Biochemist: The target is bacterial thioredoxin: MATTNLTKENFGSTIEGTDVVLVDFWASWCGPCRRFGPIFEEASGRHDGVVFGKVDTEAEQDLAFALDIQSIPTIMAFRAGVLVFRHSGLLNGAQVDDLVKQVKELDPEKLKEKVREGSAD

The starting nanobody, numbered sequentially along its chain, is: QVQLQESGGGLVQAGGSLRLSCAASGYSVSDLSTGWYRQAPGKEREFVAAIFSNGGTEYADSVKGRFTISRDNAKNTVYLQMNSLKPEDTAVYYCAARDSSSRSFEFYWGQGTQVTVSS

Predicted complex (target, then binder):
């Protein structure tokens, strides 16, 4: 059970190096973020092999802009380095668990094919 | 596709002001999140300010209260108003933009405009 702090220095390598990554974008002034933090932390203990990353948007303004984080909390999920889910707002623990399940069910080879087609331009 | 052209740089004395412009073509600036970065000689490029497609703004701590980012949709241009300039603001300033609806994290970059602040 542990979350990982992500910064602009380790974000890319974490996303590329891990099969499933969930990311919680937060800030200390954000009330809903403080409610979601414990939910996210608890979920990290239920899903072996999934990285649960946290980005402090006040400390990582560059990364937040690069990822177009326009509101918090925002939750992203990556499958095999590909962004597959983005949601602004709270999720409860069951919703986080369901998200992990759905992300794991995605075929990474199909996702990589879609990225090649979309980014070939 | 999206092309960005910066202008408004120059030489200014400490305490002075400049307004940088980033004119966009190929896409409406209202659909973009646009930011400014700067790079001083021998240093890494650093974030300065951003205006998101929804109108929200962010500023690096070093420029808060002195710089203001804004957007003029009719001119398809984003501005950075820089007041109370200091010699440490000397850098090449780059405009960067991305489509707020895209799942790509790639930026479109301008070519840069030099700002030099003399003491």
């Amino acid at each position: 059970m542990a979350t990982t702090n992500l910064t602009k220095e380790n974000f890319g390598s974490t996303i590329e190096g891990t099969d499933v990554v969930l990311v919680d974008f937060w800030a200390s002034w954000c009330g809903p973020c403080r409610r979601f933090g414990p939910i996210f932390e608890e979920a990290s203990g239920r899903h072996d092999g999934v990285v649960f990353g946290k980005v402090d948007t006040e400390a990582e303004q560059d990364l937040a802009f690069a990822l177009d984080i326009q509101s918090i909390p925002t939750i992203m999920a990556f499958r095999a380095g590909v962004l597959v889910f983005r949601h602004s707002g709270l999720l409860n623990g069951a919703q986080v668990d369901d998200l992990v399940k759905q992300v794991k069910e995605l075929d990474p080879e199909k996702l990589k094919e879609k990225v090649r087609e979309g980014s070939a331009d | 596709q999206v092309q960005l052209q910066e202008s408004g740089g120059g030489l200014v004395q400490a305490g002075g002001s400049l307004r940088l412009s980033c004119a966009a073509s190929g896409y409406s600036v209202s659909d973009l999140s646009t930011g400014w970065y700067r790079q001083a000689p021998g240093k890494e490029r650093e974030f300065v300010a951003a205006i998101f497609s929804n109108g929200g703004t962010e500023y690096a701590d070093s420029v808060k209260g002195r710089f203001t980012i804004s957007r003029d949709n009719a001119k398809n241009t984003v501005y950075l108003q820089m007041n109370s300039l200091k010699p440490e603001d000397t850098a090449v300033y780059y405009c960067a933009a991305r489509d707020s609806s895209s799942r790509s994290f790639e930026f479109y970059w301008g070519q840069g405009t030099q700002v030099t602040v003399s003491s």

Structural biologist: Every structure and effect on binding here comes from computation, not experiment.

Biochemist: What happens with Tyr59 to Asn and Phe105 to Asp in the nanobody?

Structural biologist: Predicted affinity decreases sharply against the starting design, our reference. There, Tyr59 in CDR2 makes a backbone hydrogen bond to target Gln61, and Phe105 in CDR3 rests against target Leu67, Phe78 and Leu83. The variant cannot be placed reliably, but a charge probably suits that hydrophobic patch poorly.

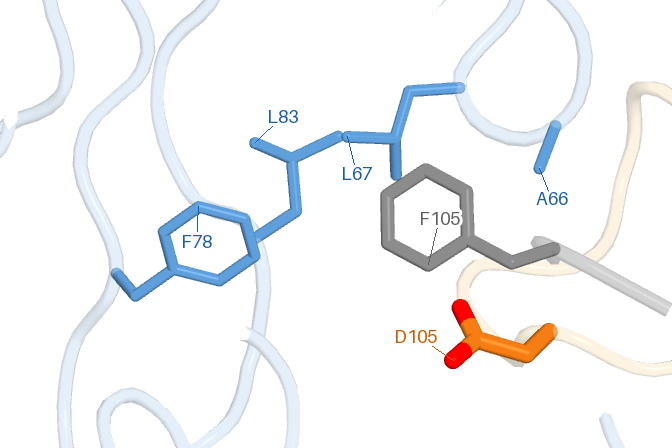
Phe105 to Asp on the reference pose, with the old side chain gray, the new orange, and target Leu67, Phe78 and Leu83 blue. Only one of the repeated predictions is pictured each time, with dashes for its possible hydrogen bonds; the text counts only contacts that most of the models share.

Biochemist: And Phe52 to Ile, Arg98 to Asn and Phe105 to Val?

Structural biologist: This variant greatly underperforms in silico. Phe52 in CDR2 normally covers target Phe65, Asp68, Ile69 and Gln70, while Arg98 in CDR3 meets target Asp68 and hydrogen-bonds to the backbone of target Ala66. The new contacts are uncertain; three smaller side chains may leave gaps.

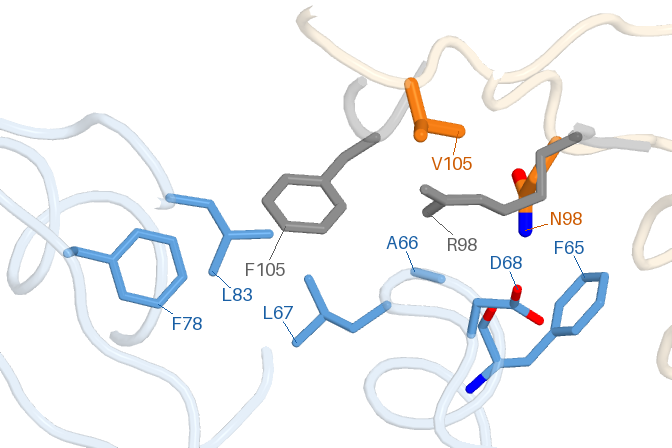
Phe105 to Val and Arg98 to Asn, overlaid near target Ala66, Asp68 and Phe78.

Biochemist: What about Ser53 to Asp, Arg98 to Ser and Ser100 to Ala?

Structural biologist: They are predicted to diminish binding severely, leaving no dependable pose. Ser53 in CDR2 hydrogen-bonds to target Gln70, and Ser100 in CDR3 grazes target Asp68 and Gln70. Adding negative charge while removing positive charge plausibly disfavors this acidic neighborhood.

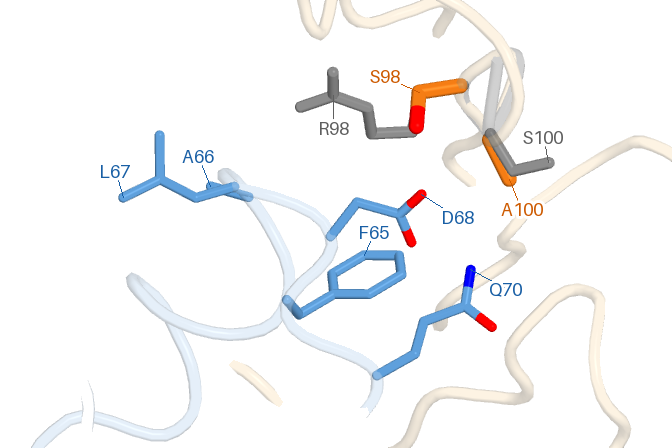
Arg98 to Ser and Ser100 to Ala, overlaid near target Ala66, Asp68 and Gln70.

Biochemist: Thr34 to Val, Phe52 to Asp and Arg103 to Tyr?

Structural biologist: That is computed to be highly unfavorable. In the reference, Thr34 in CDR1 brushes target Phe65, and Arg103 in CDR3 hydrogen-bonds to the backbone of target Leu83. Without a trustworthy new structure, I can only suspect the exchange of an aromatic ring for an acid beside target Asp68.

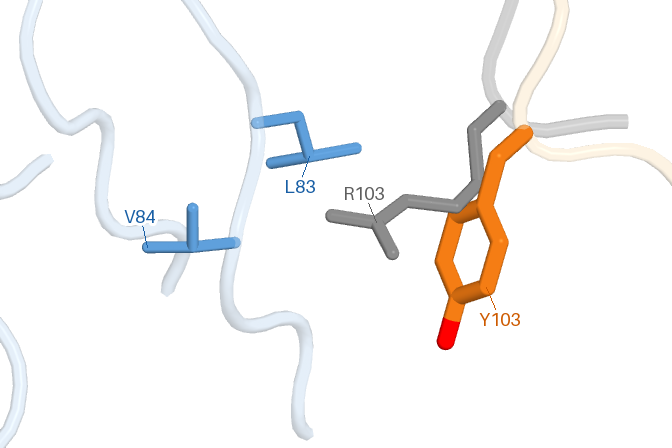
Arg103 to Tyr, overlaid near target Leu83 and Val84.

Biochemist: How do Ser53 to Asp and Phe105 to Leu fare?

Structural biologist: The variant is far less likely to bind, by the model, and its placement is unclear. Aspartate cannot donate a hydrogen bond to target Gln70 as serine can, and leucine may fit the hydrophobic patch less well.

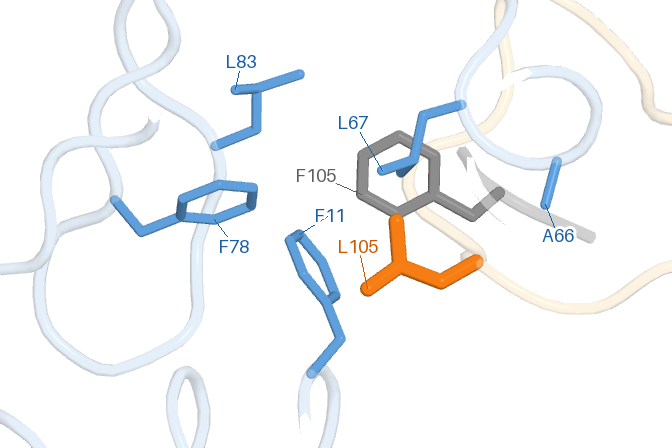
Phe105 to Leu beside target Leu67, Phe78 and Leu83.

Biochemist: And Phe52 to Leu, Arg98 to His and Ser100 to Thr?

Structural biologist: Predicted affinity decreases steeply, with no convincing arrangement. Leucine offers target Phe65 no aromatic face, and histidine may lack arginine's reach toward target Ala66.

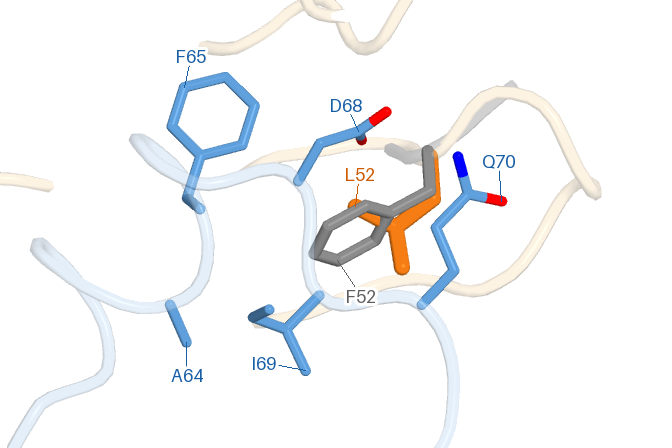
Phe52 to Leu, overlaid near target Phe65, Asp68 and Gln70.

Biochemist: Phe52 to Arg with Asn54 to Thr?

Structural biologist: The pair underperforms badly in silico. Asn54 in CDR2 lies against target Gln70, hydrogen-bonding through both backbone and side chain. The new geometry is unresolved, but losing that amide and the neighboring ring could loosen the hold on this target loop.

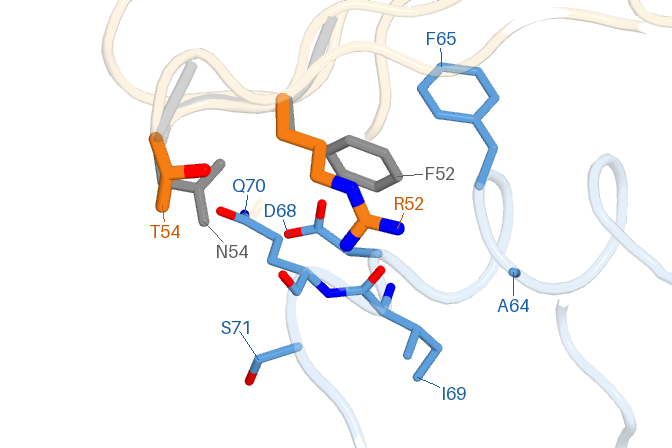
Phe52 to Arg and Asn54 to Thr, overlaid near target Phe65 and Gln70.

Biochemist: What do Ala50 to Asp and Phe105 to Leu do?

Structural biologist: They are computed to be strongly unfavorable, yielding no credible pose. Ala50 in CDR2 sits against target Phe65, where burying a charge would probably be costly. Leu105 again has a companion replacement, so its own effect is unknown.

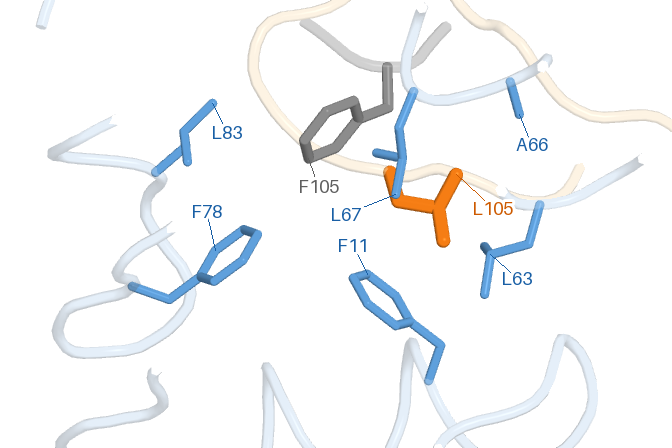
Phe105 to Leu beside target Leu63, Leu67 and Phe78.

Biochemist: Thr34 to Ile, Ser53 to Tyr and Tyr59 to Ser?

Structural biologist: Binding becomes much less likely, by the model. The contacts cannot be assigned, but tyrosine might crowd target Gln70 where serine fits. Tyr59 bonds to target Gln61 through its backbone, so that contact says little about replacing its ring.

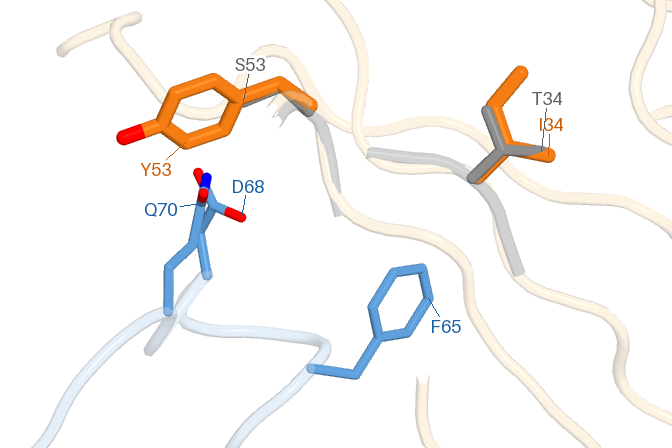
Ser53 to Tyr and Thr34 to Ile, overlaid near target Phe65 and Gln70.

Biochemist: And Ser33 to Gln, Thr34 to Tyr and Arg98 to Phe?

Structural biologist: These are predicted to diminish binding greatly. Ser33 in CDR1 hydrogen-bonds to target Asp68, which the nanobody's Arg98 also touches. A bulkier CDR1 and a lost positive charge may disrupt that arrangement, though no reliable pose shows how.

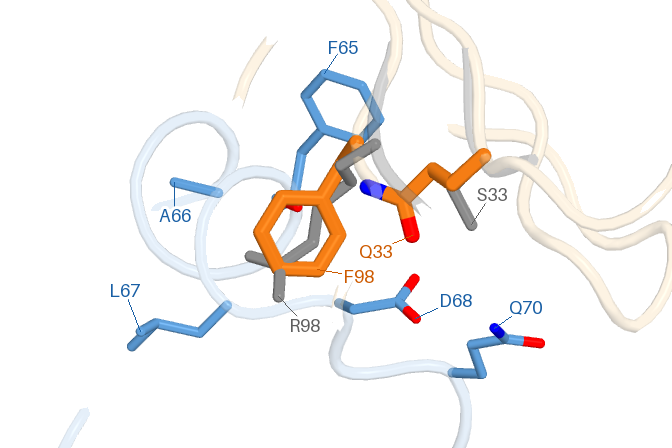
Arg98 to Phe and Ser33 to Gln, overlaid near target Ala66 and Asp68.

Biochemist: What about Thr34 to Val, Ser53 to His and Arg98 to Met?

Structural biologist: A large decrease in predicted affinity results, and the placement is doubtful. Methionine cannot reproduce arginine's hydrogen bond to target Ala66, and histidine may be too large beside target Gln70.

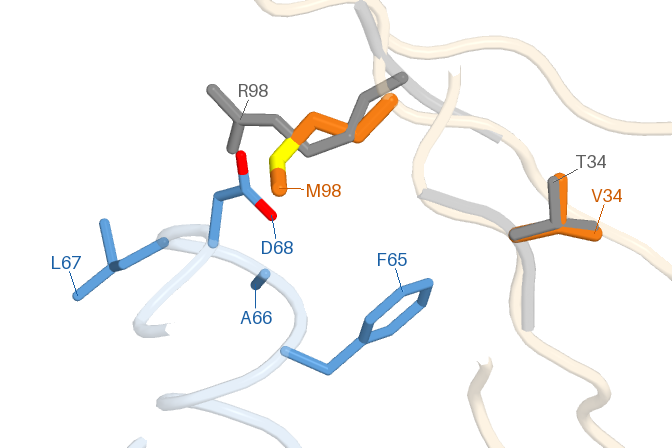
Arg98 to Met and Thr34 to Val, overlaid near target Phe65, Ala66 and Asp68.

Biochemist: Ser53 to Thr and Asn54 to His?

Structural biologist: This variant underperforms in silico by a wide margin, with no settled pose. Both original residues hydrogen-bond to target Gln70. Both replacements remain polar, suggesting that shape matters here too.

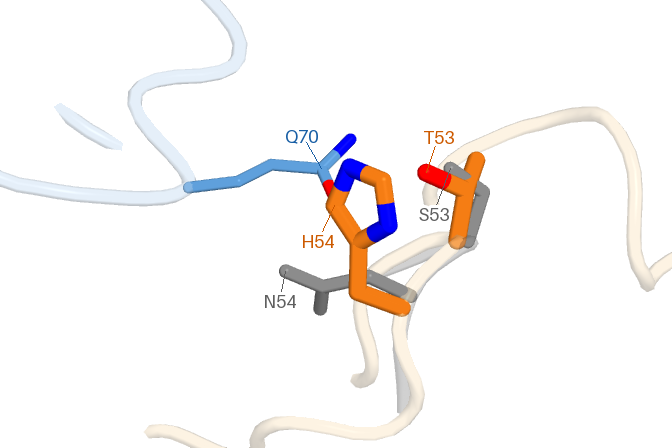
Asn54 to His and Ser53 to Thr, overlaid near target Gln70.

Biochemist: How about Asn54 to Arg and Phe107 to Tyr?

Structural biologist: The combination is computed to be very unfavorable, so the starting design remains the reference. Phe107 in CDR3 contacts target Phe65 and Ala66. The new pose is uncertain, but a hydroxyl may suit that nonpolar spot poorly, and arginine may upset the bonds to target Gln70.

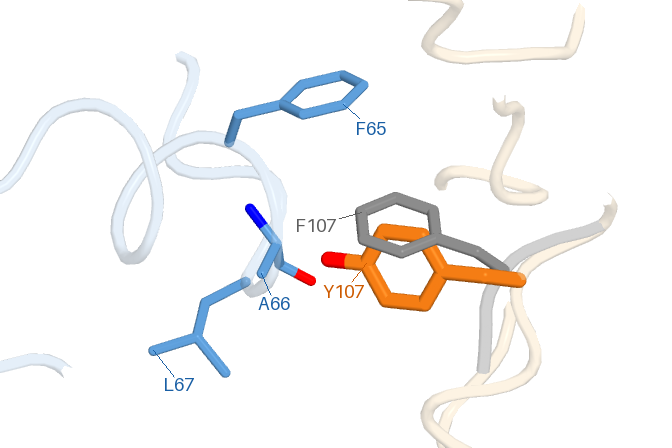
Phe107 to Tyr, overlaid near target Phe65 and Ala66.

Biochemist: And Glu58 to Ser with Phe107 to Leu?

Structural biologist: Predicted affinity increases greatly, and this becomes the reference. In CDR2, Glu58 skims target Gln61 and Ala64, whereas Ser58 skims only the former. Leu107 keeps the contact with target Phe65 but loses target Ala66, and the nanobody's Arg103 loses its hydrogen bond. These contacts do not explain the gain. Less negative charge near an acidic surface might help, as might leucine's fit, but their effects cannot be separated.

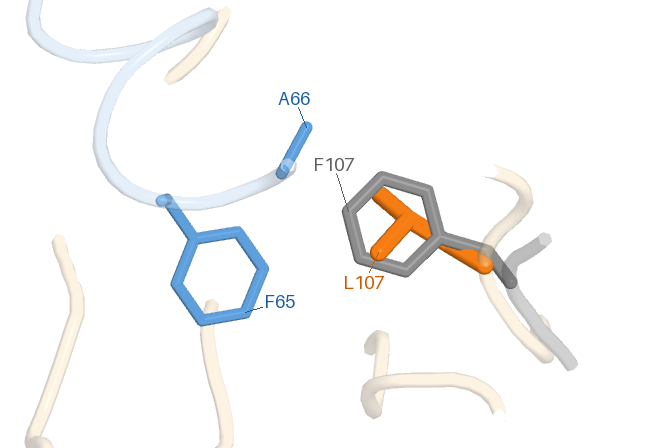
Phe107 to Leu beside target Phe65 and Ala66.

Biochemist: On that reference, what about Ser33 to Thr and Arg103 to Gly?

Structural biologist: They are predicted to diminish binding sharply, so neither is kept. Thr33 retains the hydrogen bond to target Asp68, and both it and the nanobody's Ala96 gain contact with target Phe65. Position 103 has no stable partner before or after. The contacts leave the loss unexplained; glycine might make CDR3 too flexible.

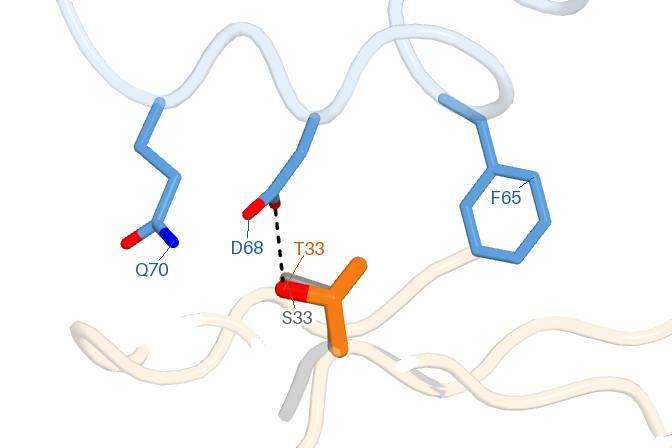
Ser33 to Thr beside target Phe65, Asp68 and Gln70.

Biochemist: Thr34 to Val, Phe105 to Met and Glu106 to Thr?

Structural biologist: This variant outperforms the reference in silico, and all three replacements carry forward. Val34 still only brushes target Phe65, Met105 preserves packing against target Leu67 and Phe78, and position 106 in CDR3 still lacks a lasting contact. The nanobody's Ser100 gains a hydrogen bond to target Gln70. A subtle loop adjustment or the removal of another acid could contribute, but no single replacement earns the credit.

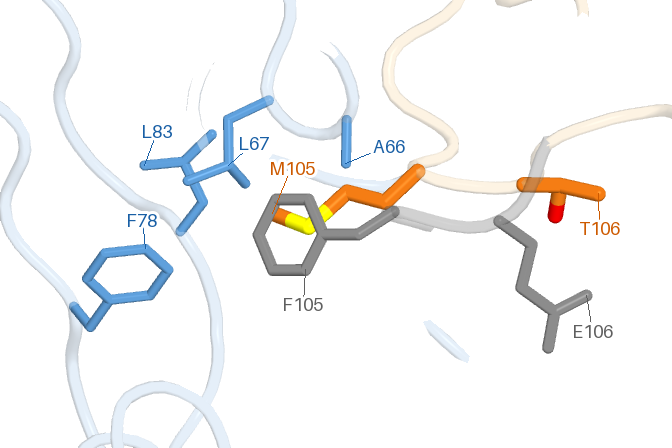
Phe105 to Met and Glu106 to Thr, with target Leu67, Phe78 and Leu83.

Biochemist: Which design is best overall?

Structural biologist: That one, combining Thr34 to Val, Glu58 to Ser, Phe105 to Met, Glu106 to Thr and Phe107 to Leu. It far outperforms the start in silico, with moderate confidence in its modelled interface. Its sequence is: QVQLQESGGGLVQAGGSLRLSCAASGYSVSDLSVGWYRQAPGKEREFVAAIFSNGGTSYADSVKGRFTISRDNAKNTVYLQMNSLKPEDTAVYYCAARDSSSRSMTLYWGQGTQVTVSS

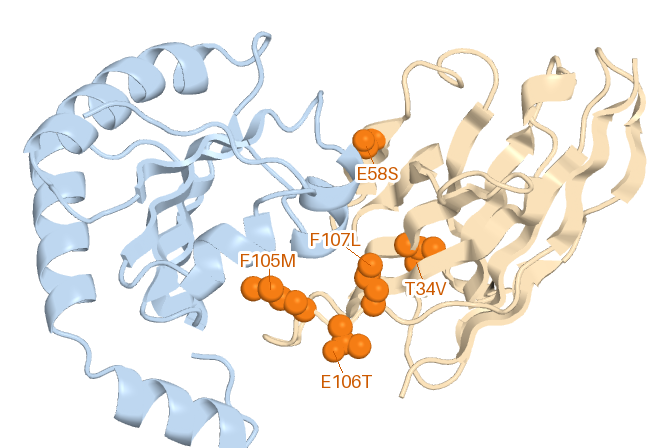
The final complex, with the target pale blue, the nanobody pale orange and the replaced side chains as orange spheres.

Biochemist: What does this target want from a binder?

Structural biologist: The predictions favor a hydrophobic cradle for target Phe65: aromatic Tyr37 and Phe47 from the nanobody's framework, small Ala50, aromatic Phe52 and aliphatic Leu107. A nonpolar side chain such as Met105 covers target Leu67 and Phe78.

Around that core, they favor hydrogen bonds from the nanobody: Ser33 and Ser100 to target Asp68; Ser53, Asn54 and Ser100 to target Gln70; long Arg98 to the backbone of target Ala66; Tyr37 to target Asp62; and Ser58 and the Tyr59 backbone to target Gln61. Framework Lys64 adds a salt bridge to the target's Glu58.

They argue against adding acids to the binding face, placing charges against hydrophobic patches, or disturbing the nanobody's Phe52, Ser53, Asn54 and Arg98. Because every variant combines replacements, these preferences remain inferences at any single position.